# Side-chain requirements of a minibinder against a DUF1858 domain

A surface that mixes flexible hydrocarbon with positive charge poses two problems at once: a partner must shield the nonpolar groups from water while leaving the charged ones solvated or paired. The site considered here, on a DUF1858 domain-containing protein from Bacillota, is of this kind, with methionines and isoleucines lying beside lysines and arginines. Its partner is a helical minibinder of 73 residues. None of the binders described has been made or assayed, and their structures and binding outcomes alike are computed predictions.

Target sequence: MHKKIDLDDSVYKLCTLHPELKAVMKDAGFQNITKPGMLETAGRIMTIPKGARMMQIEWNHVLDILKAHGFDPVWKGEKQ

Starting binder sequence: SPVIFTDEELDFLEDVIDRIDREVEETGKITGNESRAALSRRIKKKIIRHLRILMGPGAAGLIDKVERVVMAQ

Folding the sequences together gives this model.
Amino acid sequence: MHKKIDLDDSVYKLCTLHPELKAVMKDAGFQNITKPGMLETAGRIMTIPKGARMMQIEWNHVLDILKAHGFDPVWKGEKQ
Amino acid sequence: SPVIFTDEELDFLEDVIDRIDREVEETGKITGNESRAALSRRIKKKIIRHLRILMGPGAAGLIDKVERVVMAQ
């Protein structure tokens, strides 16, 4: 059973709901997300898809890392 | 020369401006000794600095464009 994360939510909100996600995001290519203050400022602006696109990280790479760590990324319209 | 944004970059810029405005409003409620203009400039610089750090060198061109627009306001 994977933890659902809503891809429309900010990185800040997701990492607040799932504190372990911050390290997973770093592994996925968000290298500096763990730096102090980063989530509270830039992380409120960023979503995972937007960040991947703007930072030129392959989307399937991000998906694979998230799923490997027990997360189930969903878009807002995918409720269950 | 003019600053050119793609549609997606414009959406990002709007998010940055919105976040600046919210943070100025939130901080202004508890800050007593700083003008709104000074507060706004300090928050703009902080957010731009954090975006450069988070998004890394691959996004530096985008963040430069965002900074130019944001700091001109």

Each trial applies one or two mutations to the baseline, meaning the best design so far, and is judged against it.

## The two contact helices

The first trial changes binder glutamate 8 to tyrosine and isoleucine 53 to tryptophan. Glu8, in helix 1, forms a salt bridge with target Arg53; Ile53, in helix 2, lies against target Asn32, Lys35 and Met38, with a backbone hydrogen bond to Asn32. The variant is predicted to bind far less strongly than the baseline and is set aside. Neither aromatic residue finds a lasting contact, the binder shifts, and its Phe12 and Val16 leave target Ile45. Lost charge pairing or added bulk could be responsible, but the two cannot be separated here.

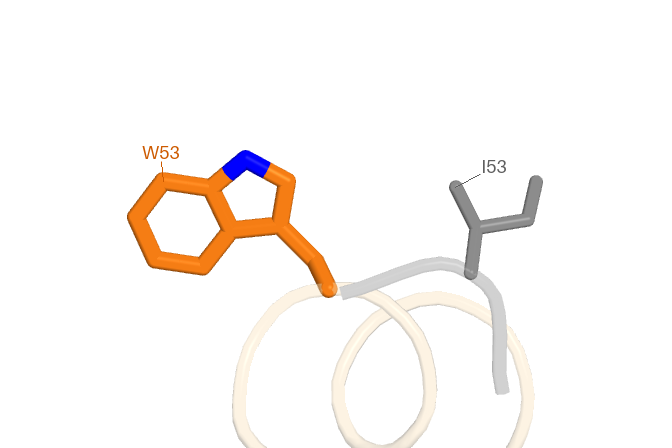
Isoleucine 53 to tryptophan, with the old binder laid onto the new pose, the old side chain gray and the new one orange; target residues, blue in close-ups, are too distant to be drawn here. Throughout, dashed lines are the polar contacts of just the one model drawn; only those that persist from model to model count as bonds in the text.

The second trial changes binder leucine 54 to isoleucine, at a helix 2 position nestled among target Ile33, Met38, Ala42 and Met46. Taken alone, this mutation is expected to make binding much less tight, and leucine stays. The model no longer places the binder with confidence. Since the two residues are isomers, shape is the likely cause: isoleucine branches nearer the backbone, which suits a helix less well and may spoil its reach into this pocket.

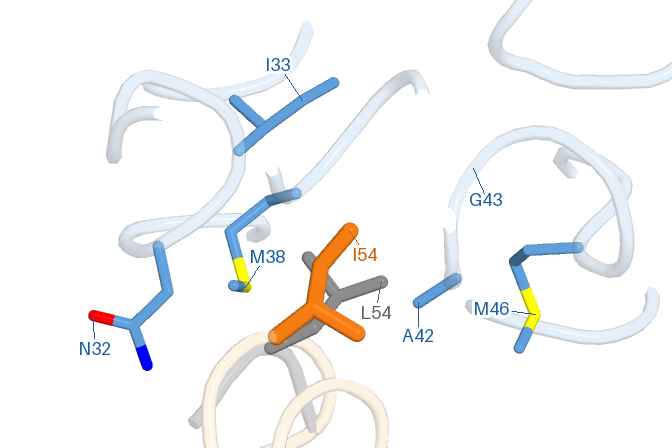
Leucine 54 to isoleucine, with target Asn32, Ile33, Met38, Ala42, Gly43 and Met46.

The third trial changes binder glutamate 8 to histidine, replacing the partner of target Arg53. In this variant the computed hold on the target is far weaker, so the baseline stands. No reliable bound arrangement emerges. A largely neutral imidazole cannot stand in for a carboxylate, which suggests that the salt bridge helps to position helix 1.

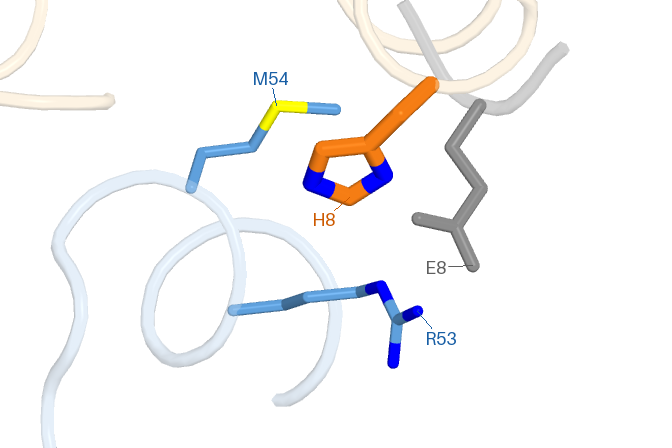
Glutamate 8 to histidine, laid onto the earlier design's pose, with target Arg53 and Met54.

## The surface around target Arg44 and Ile45

The fourth trial changes binder arginine 19 to glycine. This helix 1 arginine rests on target Arg44 and Ile45, bringing two positive charges close together. Predicted binding strength is higher than for the baseline, and Gly19 is carried forward. Glycine only grazes target Ile45, and binder Phe12, Val16 and Leu51 also lose their packing against that residue. Relief of charge repulsion may contribute in this particular sequence, although the thinner contacts do not themselves explain a gain.

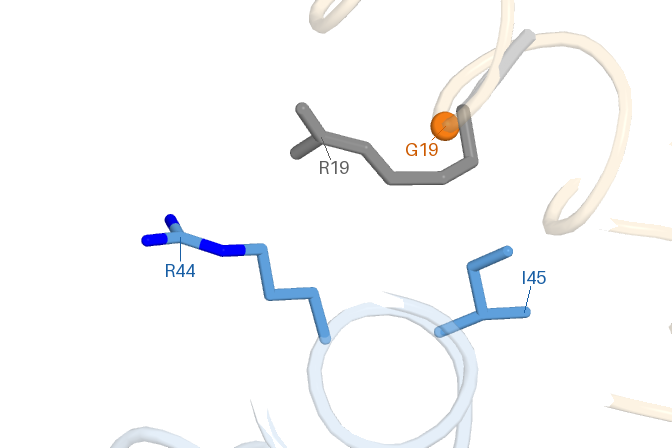
Arginine 19 to glycine, with target Arg44 and Ile45.

The fifth trial changes binder aspartate 15 to lysine and isoleucine 47 to leucine. Asp15, in helix 1, pairs with target Lys50, while Ile47, in helix 2, touches target Ile45. Once both mutations are in the sequence, modelled affinity is far lower, and neither is kept. Lys15 makes no salt bridge and merely brushes target Ile45; Leu47 meets target Thr41 and Ile45; and binder Phe12 trades target Met46 for Ile45. Reversing a charge beside a target lysine is a plausible cause, though it is not tested separately.

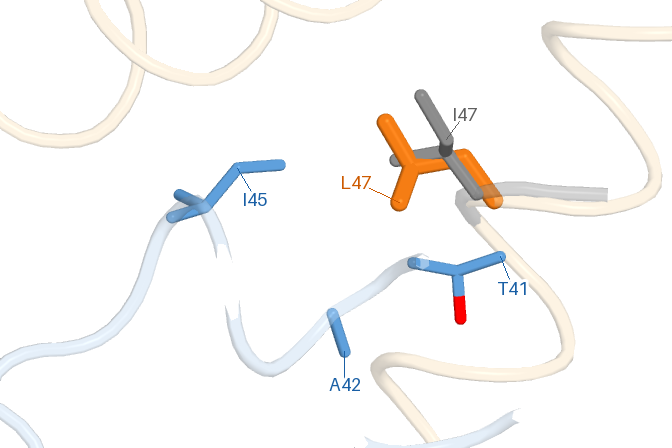
Isoleucine 47 to leucine, with target Thr41, Ala42 and Ile45.

The sixth trial changes binder isoleucine 47 to tyrosine, again replacing a neighbour of target Ile45. The computed verdict is a severely impaired binder, and the baseline is retained. Tyr47 lies against target Thr41 instead. Binder Val16 and Leu51 regain target Ile45, but a salt bridge between binder Asp11 and target Lys50 disappears. In this setting the larger ring seems to alter how both helices sit.

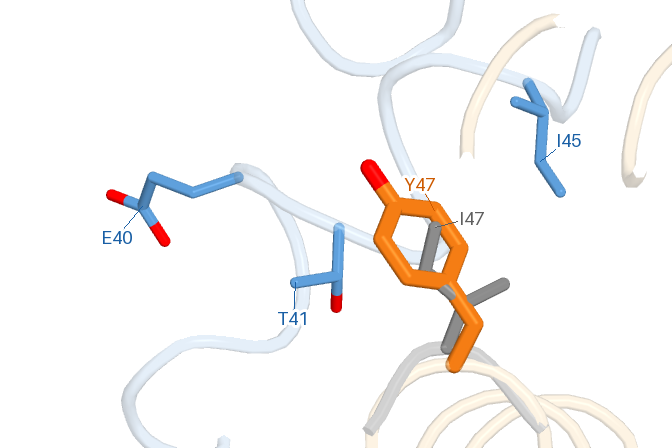
Isoleucine 47 to tyrosine, with target Glu40, Thr41 and Ile45.

The seventh trial changes binder arginine 22 to tryptophan, at a helix 1 position that only just reaches target Arg44. The variant is predicted to bind much less strongly than the baseline and is dropped. Its placement on the target becomes uncertain. So slight an original contact does not account for so large an effect.

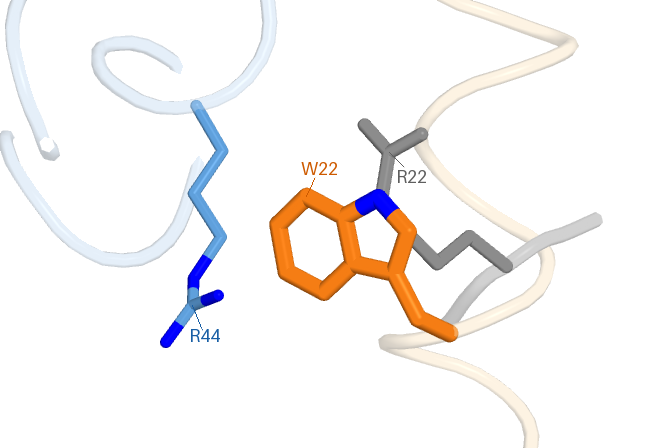
Arginine 22 to tryptophan, laid onto the earlier design's pose, with target Arg44.

The eighth trial changes binder valine 16 to methionine, where the helix 1 valine makes glancing contact with target Ile45. On its own, the mutation is expected to loosen binding greatly, and valine remains. Met16 does settle against target Ile45, but binder Phe12 loses target Met46. The longer side chain may gain its contact at the expense of its neighbour's fit.

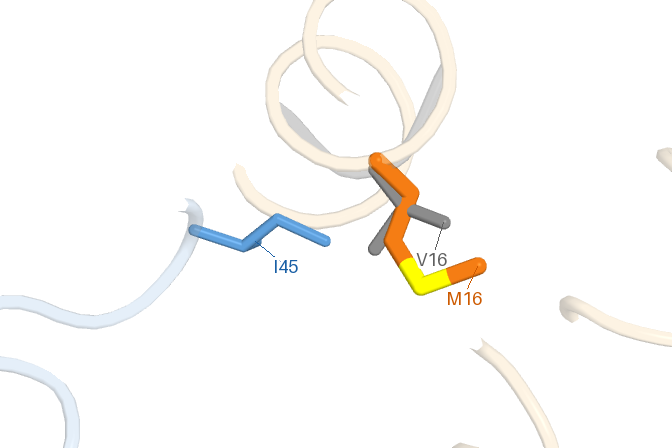
Valine 16 to methionine, with target Ile45.

## The methionine-rich patch and its border

The ninth trial changes binder isoleucine 47 to tyrosine and leucine 54 to phenylalanine. In the baseline, Ile47 contacts target Ile45, and Leu54 contacts target Ile33, Met38 and Ala42. In this variant the modelled hold on the target is stronger, and both mutations enter the baseline. Phe54 keeps the leucine's partners and adds target Phe30 and Met46, while Tyr47 spans target Thr41 and Ile45. Binder Glu8 also gains target Met54, and binder Val16 gains target Ile45. Because Tyr47 alone is strongly unfavourable, Phe54 appears to make the difference, probably by filling the pocket more completely. Whether the tyrosine helps in its presence is not resolved by this trial.

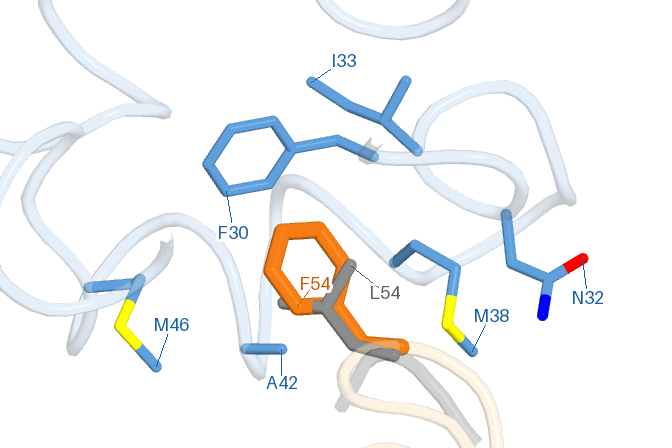
Leucine 54 to phenylalanine, with target Phe30, Asn32, Ile33, Met38, Ala42 and Met46.

The tenth trial changes binder aspartate 11 to glutamine, at a helix 1 position with no persistent target contact in the present baseline. Predicted binding strength seems about level, and the mutation is not adopted. Gln11 is equally unengaged, so the negative charge here appears dispensable.

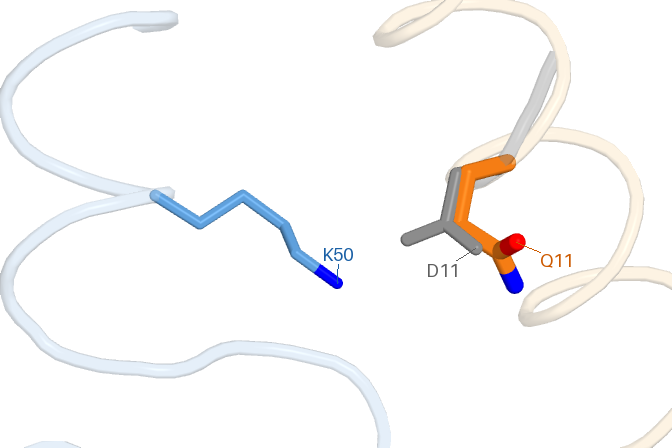
Aspartate 11 to glutamine, with target Lys50.

The eleventh trial changes binder methionine 55 to leucine, in helix 2 opposite target Met46, Met54 and Met55. With leucine in the sequence, computed affinity is essentially unchanged, and the baseline keeps its methionine. Leucine touches the same residues, although binder Glu8 slips away from target Met54. The flexible target methionines presumably accommodate either nonpolar side chain.

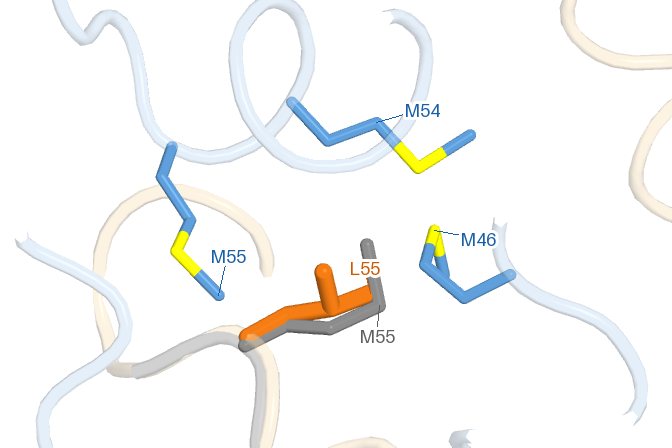
Methionine 55 to leucine, with target Met46, Met54 and Met55.

The twelfth trial changes binder phenylalanine 12 to valine and alanine 59 to serine. Phe12, in helix 1, covers target Ile45, Met46 and Met54; Ala59, in the loop after helix 2, scarcely reaches target Met54. The predicted verdict is a greatly impaired binder, and both mutations are discarded. Val12 retains only target Met54, to whose backbone Ser59 makes a hydrogen bond. Losing the ring's broad coverage probably outweighs that bond, though the serine could carry its own cost.

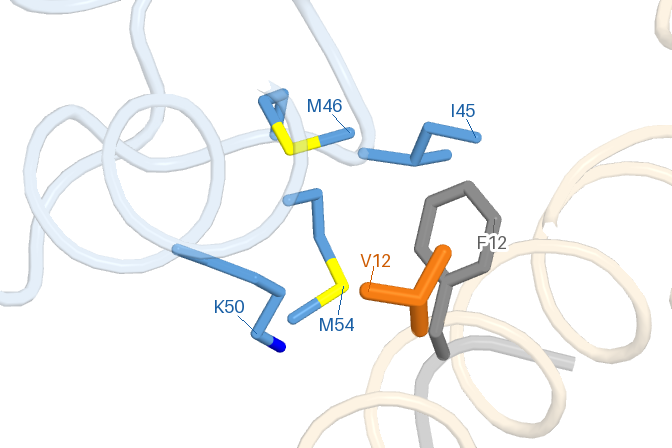
Phenylalanine 12 to valine, with target Ile45, Met46, Lys50 and Met54.

The thirteenth trial changes binder methionine 55 to arginine and alanine 59 to asparagine. The methionine sits among target Met46, Met54 and Met55, and the alanine lightly touches target Met54. The variant is computed to bind far less strongly, leaving the baseline as it is. Arg55 keeps only target Met54, and Asn59 forms a hydrogen bond with that residue, backbone to backbone; binder Glu8 and Leu62 both lose contact with it. A charged group is likely a poor match for this nonpolar cluster, but neither mutation is examined alone.

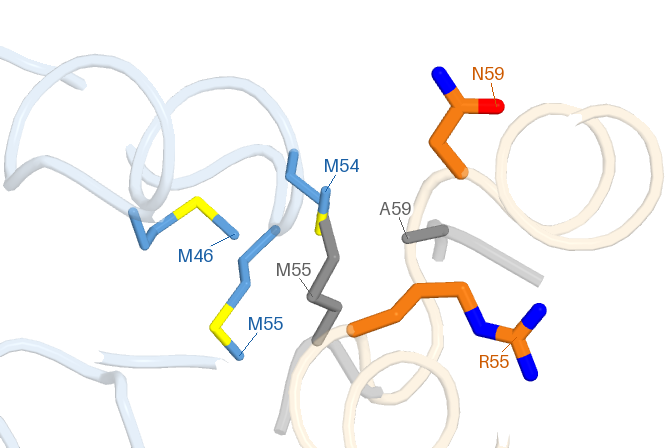
Methionine 55 to arginine and alanine 59 to asparagine, with target Met46, Met54 and Met55.

## Helix 1 and its neighbours in helix 2

The fourteenth trial changes binder glycine 19 to arginine, at a position that now has no stable contact with the target. Taken alone, the mutation is expected to tighten binding, and Arg19 rejoins the baseline. It again lies along target Arg44 and Ile45 despite the like charge, while binder Ile53 loses target Lys35. The preference is the opposite of that in the fourth trial. With binder Tyr47 and Phe54 present, the packing may be worth more than any repulsion costs, and a result from one sequence evidently need not transfer to another.

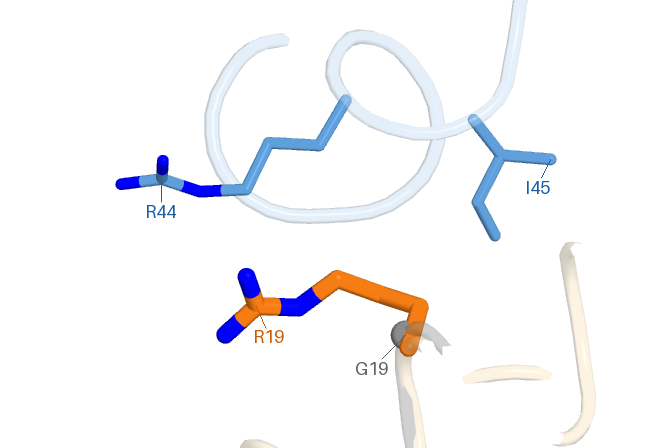
Glycine 19 to arginine, with target Arg44 and Ile45.

The fifteenth trial changes binder arginine 19 to glutamine, beside target Arg44 and Ile45. The predicted hold on the target is about the same, and arginine stays. Glutamine preserves both contacts without the positive charge, which suggests that packing matters more here than charge does.

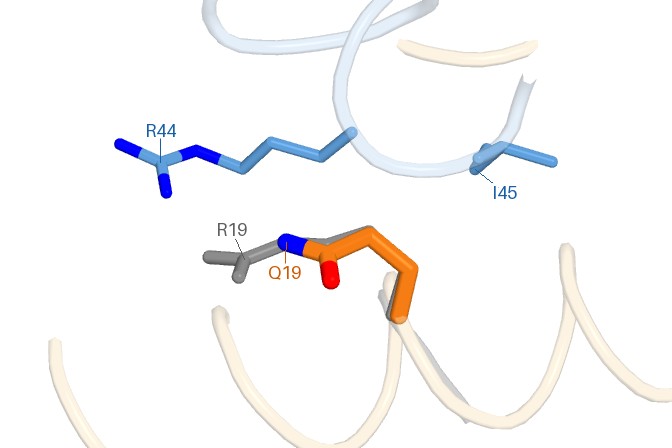
Arginine 19 to glutamine, with target Arg44 and Ile45.

The sixteenth trial changes binder glutamate 8 to leucine and tyrosine 47 to leucine. Glu8 touches target Arg53 and Met54, forming a salt bridge with the former, and Tyr47 covers target Thr41 and Ile45. Modelled binding strength is lower than for the baseline, which is retained. Each leucine keeps its predecessor's packing partners, but the salt bridge is gone. That loss would agree with the histidine result at position 8, although the smaller residue at position 47 may also contribute.

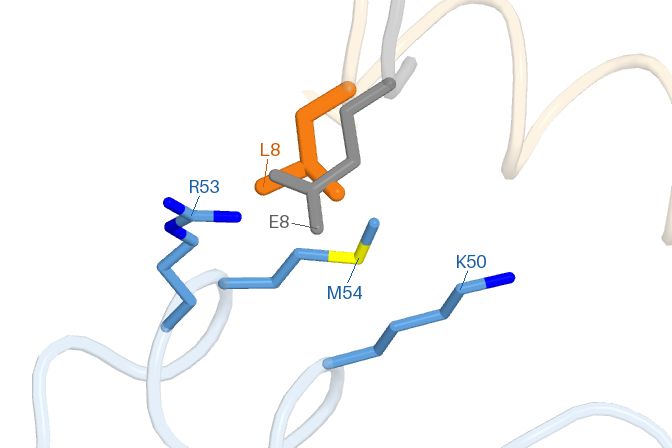
Glutamate 8 to leucine, with target Lys50, Arg53 and Met54.

The seventeenth trial changes binder arginine 19 to tyrosine, where the arginine flanks target Arg44 and Ile45. Once tyrosine is in place, expected affinity is roughly unchanged, and the baseline stands. The ring meets the same target residues, supporting the inference that quite different side chains serve if they reach this surface.

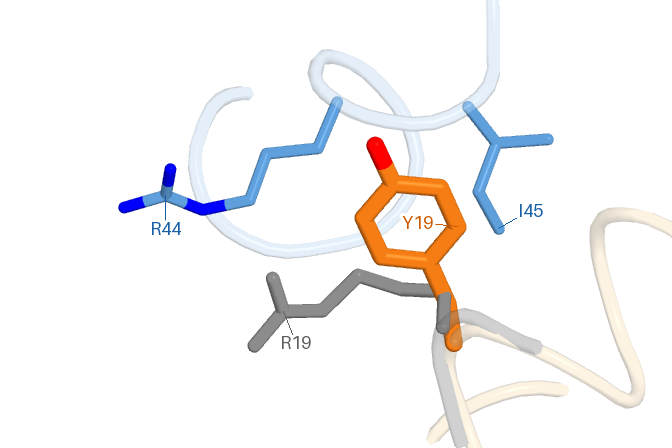
Arginine 19 to tyrosine, with target Arg44 and Ile45.

The eighteenth trial changes binder phenylalanine 12 to glutamine, replacing the ring that spans target Ile45, Met46 and Met54. The computed verdict is an impaired binder, so phenylalanine is kept. Gln12 reaches only target Met54, while binder Ile53 recovers target Lys35. Valine gives up the same contacts, and this single mutation strengthens the case that nonpolar coverage of target Ile45 and Met46 matters.

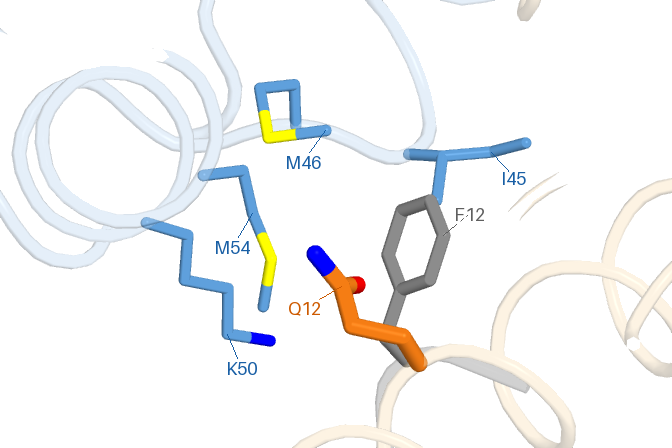
Phenylalanine 12 to glutamine, with target Ile45, Met46, Lys50 and Met54.

The nineteenth trial changes binder arginine 19 to aspartate and phenylalanine 54 to aspartate. Arg19 adjoins target Arg44 and Ile45, and Phe54 occupies the pocket of target Phe30, Ile33, Met38, Ala42 and Met46. The variant is predicted to bind far less strongly than the baseline and is not retained. No dependable pose is obtained. Burying a carboxylate in a nonpolar pocket would be costly and is the likelier cause, but the share of Asp19 is unknown.

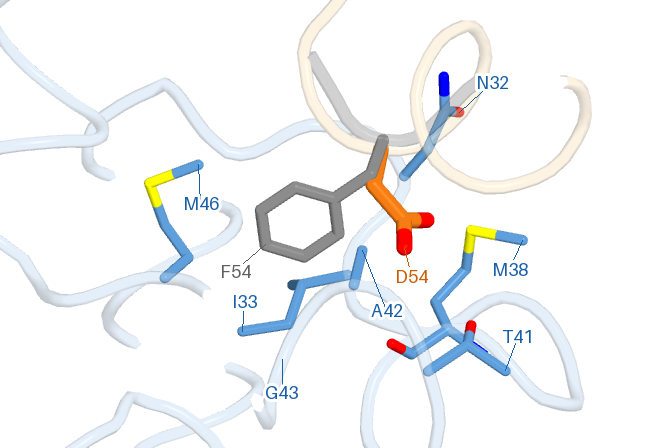
Phenylalanine 54 to aspartate, laid onto the earlier design's pose, with target Asn32, Ile33, Met38, Thr41, Ala42, Gly43 and Met46.

## The interface as a whole

The best design overall is the baseline set in the fourteenth trial. It differs from the start only by isoleucine 47 to tyrosine and leucine 54 to phenylalanine, yet is predicted to bind far better, with a confidently modelled interface.

Final binder sequence: SPVIFTDEELDFLEDVIDRIDREVEETGKITGNESRAALSRRIKKKYIRHLRIFMGPGAAGLIDKVERVVMAQ

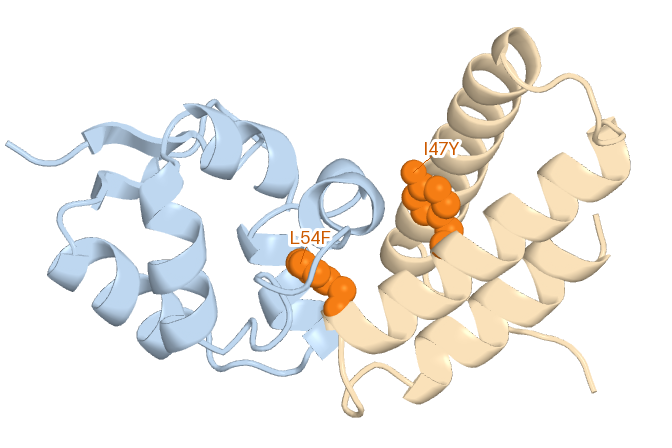
The whole final complex, with the target pale blue, the binder pale orange and the side chains that differ from the start as orange spheres.

The predictions favour a broad nonpolar centre on the binder. Phenylalanine at position 54 fills the pocket around target Phe30 and Met38, accompanied by tyrosine at 47, which is unfavourable when tried without it. Phenylalanine at 12 spans target Ile45, Met46 and Met54, and either methionine or leucine at 55 suits the target's methionine cluster. At the border, they favour binder Glu8 and Asp15 opposite target Arg53 and Lys50, with firmer evidence for Glu8. In the final setting, binder position 19 accepts arginine, glutamine or tyrosine against target Arg44 and Ile45, and position 11 accepts aspartate or glutamine. Binder His50, Gly58 and Leu62 also make contacts, but are never varied.

The predictions disfavour isoleucine at binder position 54, methionine at 16, tryptophan at 22 and loss of the ring at 12. On the less direct evidence of paired mutations, they also argue against tryptophan at 53, a positive charge at 15, and charged side chains at 54 or 55, where the target offers mainly nonpolar partners.